A phenylalanine on a β-strand, with prolines close by, marked the binding site on the target, a spore coat protein from Exiguobacterium. The starting design was a 75-residue minibinder that met this site mainly through two helices. All structures and binding effects described here were model predictions, not experimental findings.

Target sequence: MKAQEILREIEKIYYWDARVLGFDCRYFGDEVLLIIEEENENYHHQIEFLGCIKVDISAPLDDRIVPVRELSRLQLPYFMHDVSITSYVLEETEVFVCNLIFPPASAEIHFTKIRIGKEYH

Starting binder sequence: RKKFSKGKLRFALFLYERFEERYPDLSEEDLVDLVLDAFEAQWEAATGEPLDSDQREALRDALEEYYVFDRRERQ

Binder F11 and W43 lay against that phenylalanine, target F79, while the first helix ran from target D17 to the loop around target I65. Each mutant was made from the working design, the best binder up to that point, and compared with it.

## Mutant 1: R18M

Relative to the working design, R18M seemed to leave predicted complex formation unaffected. Methionine rested against target I65 as arginine had, suggesting that this first-helix contact needed no positive charge. The mutation was not kept.

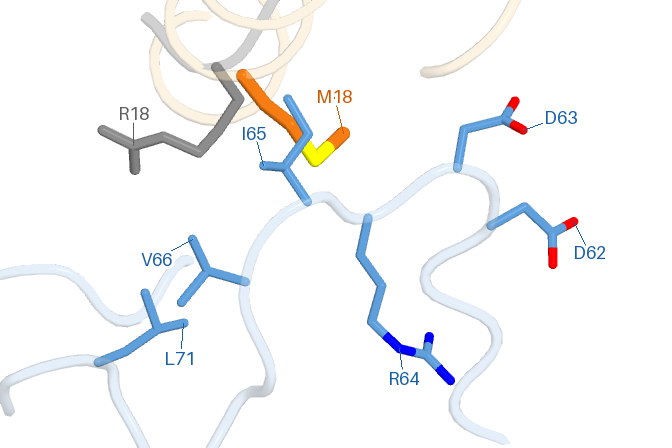
R18M near target R64, I65 and V66, with the old side chain gray, the new one orange and target residues blue. Only one of the repeated predictions is pictured each time, with dashes for its possible hydrogen bonds; only those that persist from model to model count as bonds in the text.

## Mutant 2: K6D, R10W, A46I

This mutant came out behind the working design in predicted binding and was dropped. Binder D6 kept the backbone hydrogen bond to target D17 but brought a like charge near it. W10 gained contact with target F79 but gave up the salt bridge to target E39, while I46 still touched target P103 and P104. The pose shifted, drawing binder F11 off target P77 and F79. No mutation could be blamed individually.

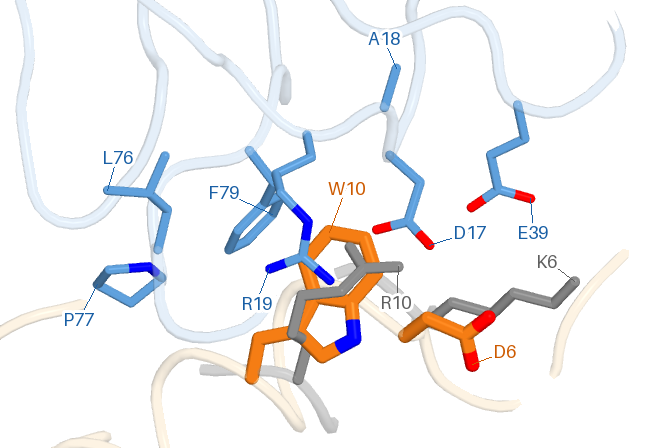
R10W and K6D near target D17, R19, E39 and F79.

## Mutant 3: F4Y, F14R, L34I

With these mutations, predicted binding went down sharply, and they were discarded. The mutant could not be placed reliably on the target. Binder F4 and L34 had made little or no contact, whereas F14 had nestled among target L61, I65, L71 and P77. A charge in that nonpolar patch was the likeliest cause, though it was not tested alone.

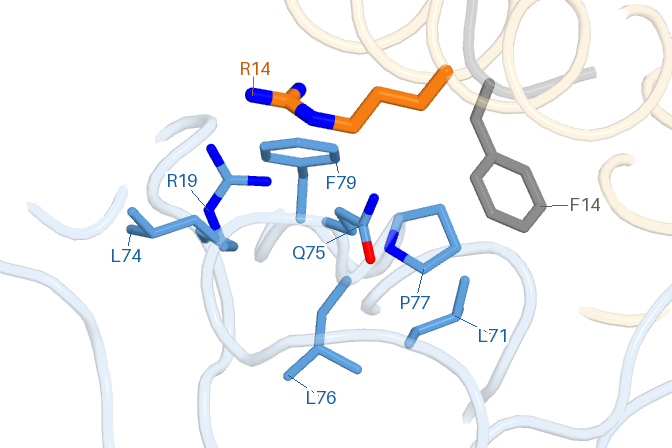
F14R near target L71, Q75 and P77.

## Mutant 4: K6R, F11H, A46E

Predicted recognition of the target deteriorated greatly with these mutations, which were rejected. No convincing complex emerged. Binder F11 had covered target P77, F79 and P104, and A46 had touched target P103 and P104. Polar histidine and charged glutamate plausibly suited these surfaces poorly, whereas K6R conserved the charge near target D17.

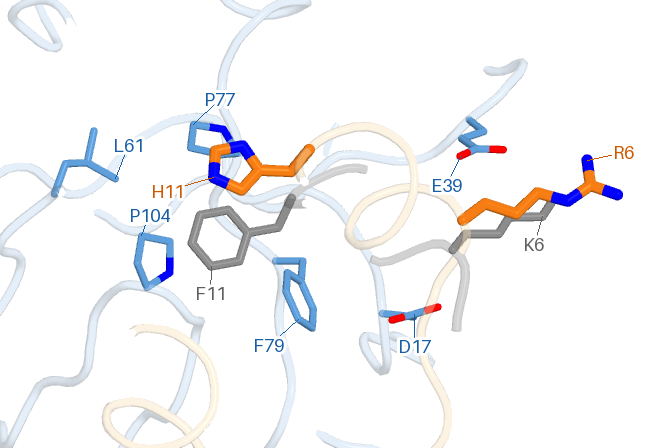
F11H and K6R, laid onto the earlier design's pose, near target D17, E39, F79 and P104.

## Mutant 5: S5I, Q42W, A46H

Against the working design, this mutant likely lost heavily on binding and was set aside. Its position on the target was uncertain. Isoleucine could not reproduce the hydrogen bond from binder S5 to target D17, and Q42W replaced a glutamine bonded to the backbone of target P60. Added bulk at second-helix positions 42 and 46 may also have crowded target P103 and P104.

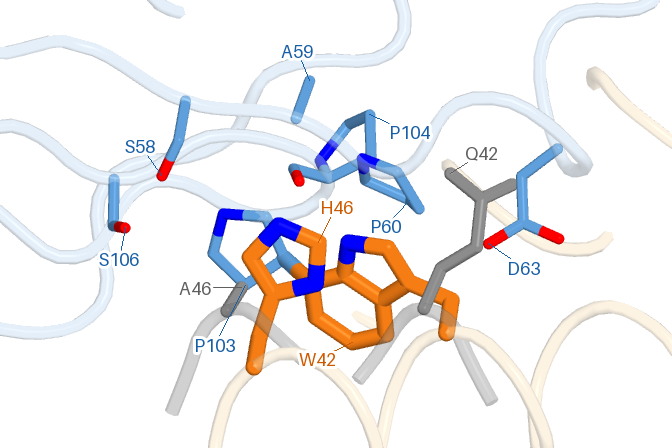
Q42W and A46H near target P60, P103 and P104.

## Mutant 6: R18Q

R18Q was likely a better binder than the working design and replaced it. Glutamine preserved the contact with target I65 and added a hydrogen bond to the backbone of target V66. Binder L15 also reached target I65, although binder K8 and F14 lost contact with target F79 and L61, respectively. Since methionine had only tied, an amide able to bond to the loop backbone probably explained the gain.

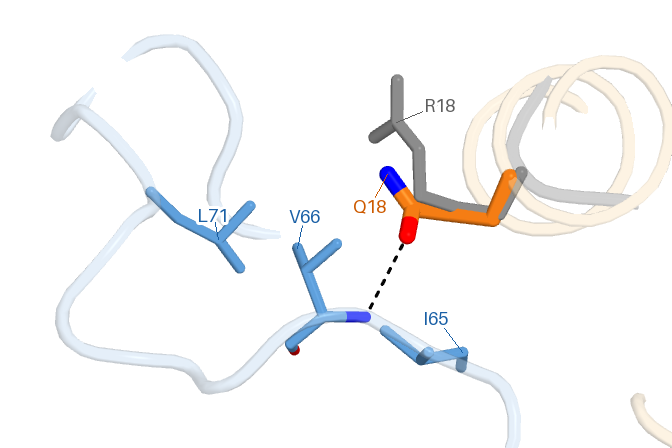
R18Q near target I65, V66 and L71.

## Mutant 7: F14V

F14V seemed to disfavor complex formation in the model and was not kept. Phenylalanine had spanned target I65, L71 and P77, but valine reached only P77. The salt bridge between binder R10 and target E39 also disappeared. The small, β-branched valine may have filled the patch less well and been less comfortable in a helix.

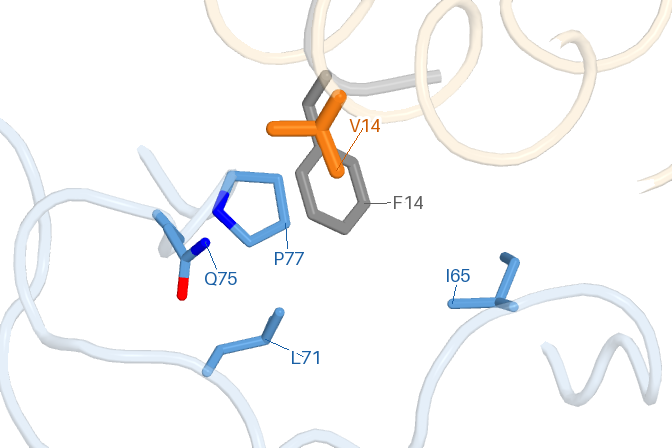
F14V near target I65, L71 and P77.

## Mutant 8: F19L, A38R, T47S

This mutant came out about level with the working design in predicted binding and was not adopted. Binder L19 touched target D63 instead of D62 and R64, and R38 formed a new salt bridge with target D63. However, S47 only grazed target I101, against which threonine had rested, and binder Q18 lost its hydrogen bond. Gains and losses may have cancelled.

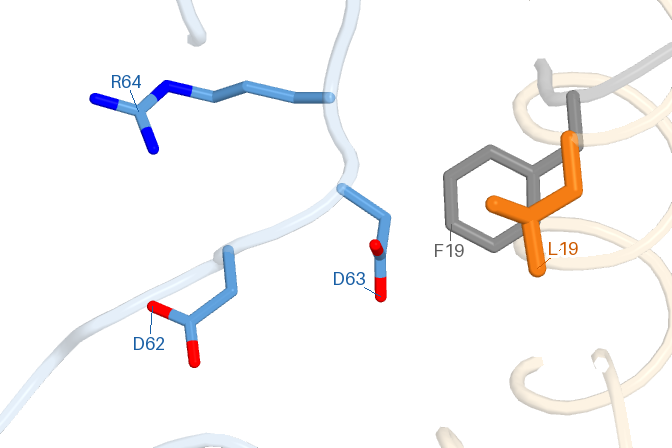
F19L near target D62, D63 and R64.

## Mutant 9: S5H, F11M, R22W

Predicted binding went down with these mutations, and the working design was retained. Binder H5 touched target W16 and D17 but lacked serine's hydrogen bond. M11 kept target F79 and P104 while exchanging P77 for P103, and W22 added target I65 to its contact with R64. Binder L15 and F19 lost contacts with the same target loop. The responsible mutation was not isolated.

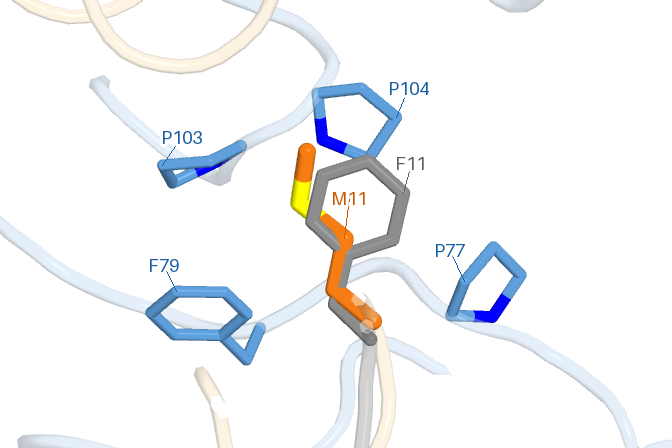
F11M near target P77, F79, P103 and P104.

## Mutant 10: F11L

With F11L, recognition of the target was predicted to continue essentially unaltered. Leucine covered target P77, F79 and P104 just as phenylalanine had, so this position apparently did not require an aromatic ring. The working design kept F11.

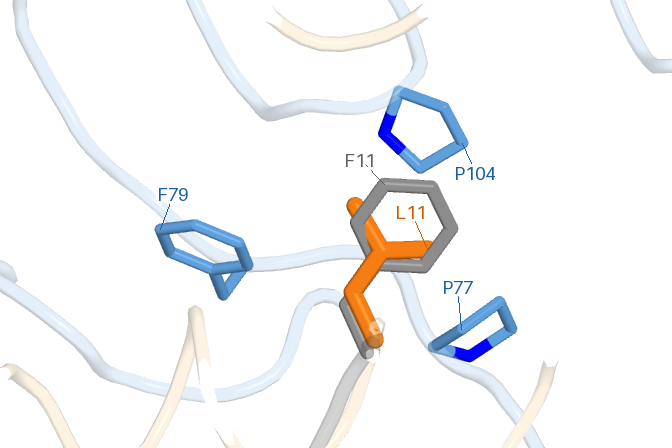
F11L near target P77, F79 and P104.

## Mutant 11: K6R

Against the working design, K6R likely tied on binding and was not adopted. Like lysine in this design, arginine made a backbone hydrogen bond to target D17 and a salt bridge to target E39. This pointed to F11H, A46E or both as the source of the loss in mutant 4.

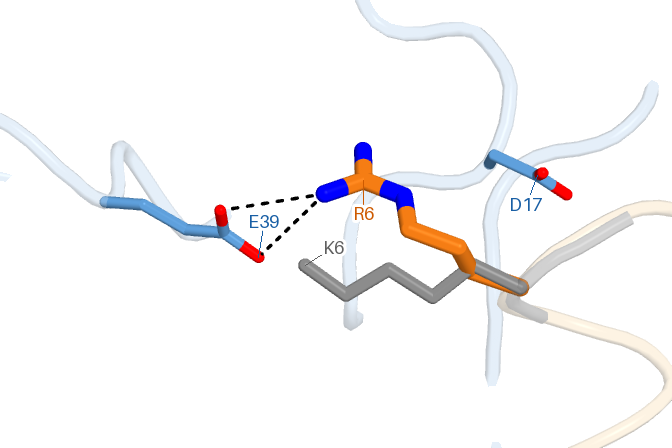
K6R near target D17 and E39.

## Mutant 12: K8M, F11L, F14Y

This mutant was likely a better binder than the working design, and all three mutations were carried forward. Binder M8 settled against target F79, which lysine had hardly reached, and L11 added target P103 to the contacts phenylalanine had made. Y14 touched only target P77, while the hydrogen bond from binder Q18 moved from the backbone of target V66 to that of I65.

Fuller nonpolar cover around target F79 may have helped, but F11L alone had tied and the other mutations were not isolated. Contacts did not explain why Y14 was tolerated when V14, with the same reduced reach, had fared worse.

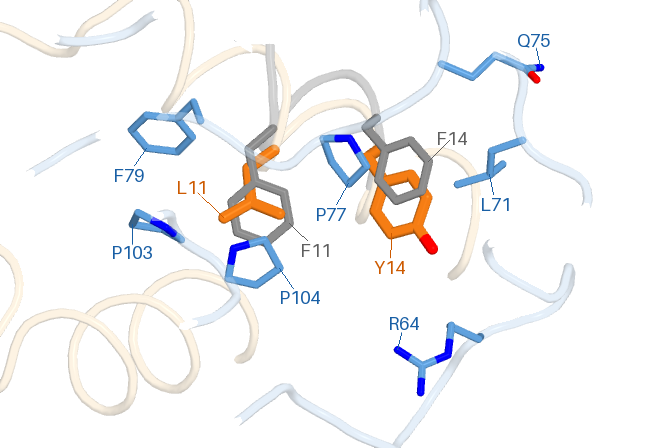
F11L and F14Y near target L71, P77, F79, P103 and P104.

## Mutant 13: Y14F, F19I, R22Q

These mutations seemed to leave predicted complex formation unaffected and were not kept. Binder F14 touched target L61, R64 and L71 as well as P77, and I19 maintained the contact with target D63. Q22 stayed against target I65 and added a hydrogen bond to the backbone of target D63. The extra contacts brought no evident benefit.

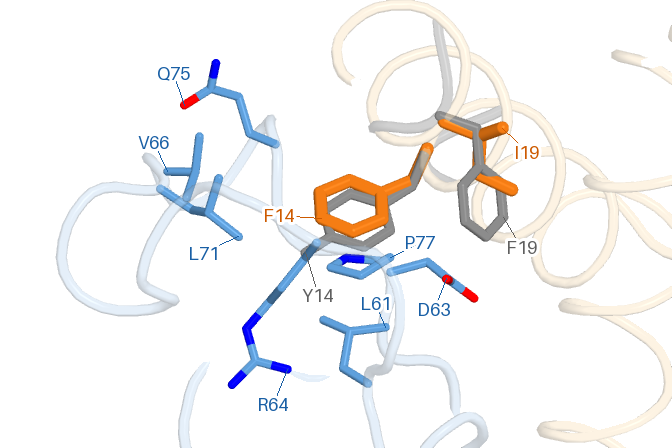
Y14F and F19I near target L61, D63, R64, L71 and P77.

## Mutant 14: M8P

M8P came out far behind the working design in predicted binding and was rejected. Proline still touched target F79, and binder K6 gained a salt bridge to target E39, so contacts did not explain the loss. Proline lacks an amide hydrogen and restricts the backbone, and it may have distorted the first helix beside the residues bonded to target D17.

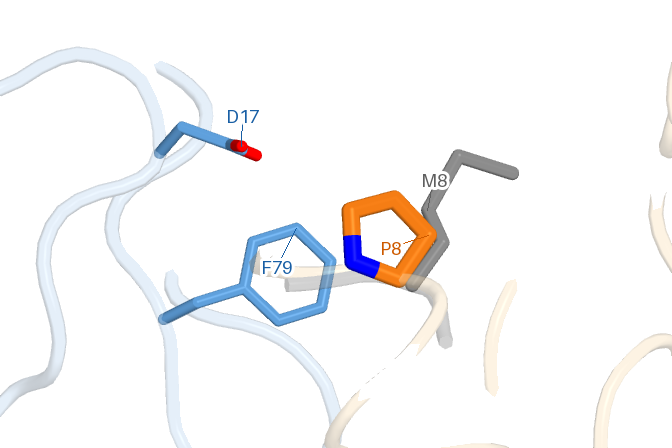
M8P near target D17 and F79.

## Mutant 15: E29D

With E29D, predicted binding stayed flat, and the mutation was not adopted. Neither acidic side chain at this second-helix position made lasting contact with the target.

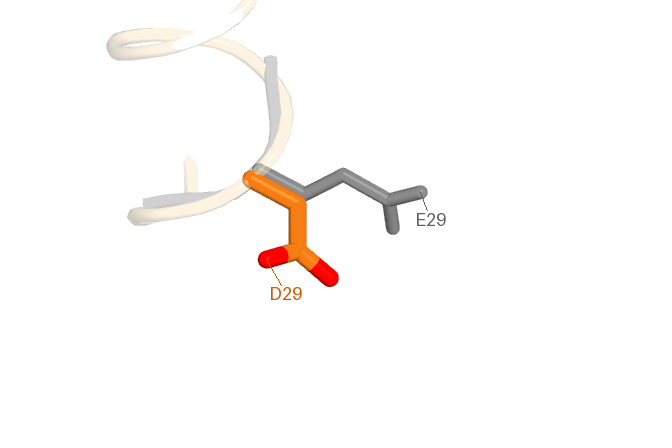
E29D, with no target residue close enough to be drawn.

## Mutant 16: K2M

With K2M, recognition of the target was expected to remain much the same, and the mutation was not kept. Neither lysine nor methionine in the binder's N-terminal loop engaged the target consistently.

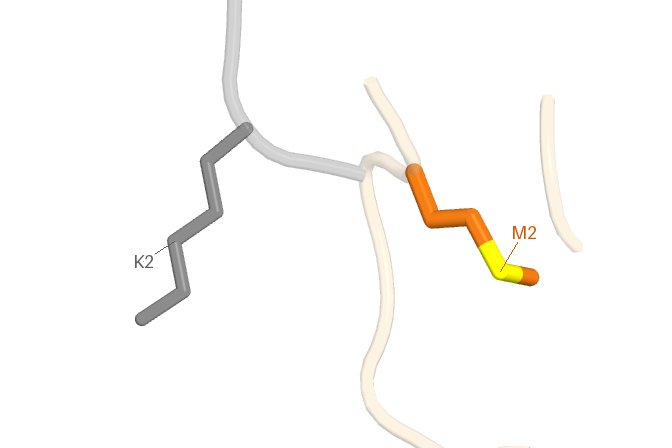
K2M, with the old binder laid onto the new pose and no target residue close enough to be drawn.

## Final design and target preferences

Mutant 12, carrying K8M, F11L, F14Y and R18Q, was the best design overall. Its interface was modelled with confidence, and its predicted binding was far better than that of the starting design.

Final binder sequence: RKKFSKGMLRLALYLYEQFEERYPDLSEEDLVDLVLDAFEAQWEAATGEPLDSDQREALRDALEEYYVFDRRERQ

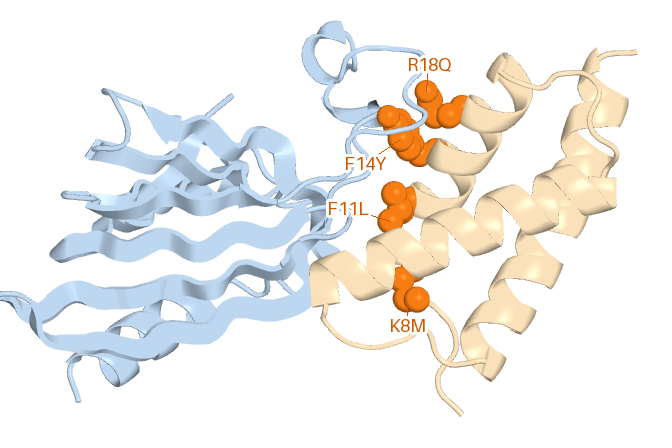
The final complex, with the target pale blue, the binder pale orange and side chains that differ from the start as orange spheres.

The predictions favored nonpolar cover over target P77, F79, P103 and P104, supplied by binder M8, leucine or phenylalanine at position 11, W43 and a small A46. They favored an aromatic residue at binder position 14 and glutamine at 18, bonded to the backbone of the target's I65 loop. The best design also kept hydrogen bonds from binder S5 and the backbones of K6 and G7 to target D17, the salt bridge from binder R10 to target E39, and binder Q42 against target P60 and P104.

The clearest substitutions to avoid were proline at binder position 8 and valine at 14. Evidence from combined mutations also argued against an acid at 6, histidine at 11, arginine at 14, bulk at 42, bulk or charge at 46, and loss of the polar contacts at 5 and 10.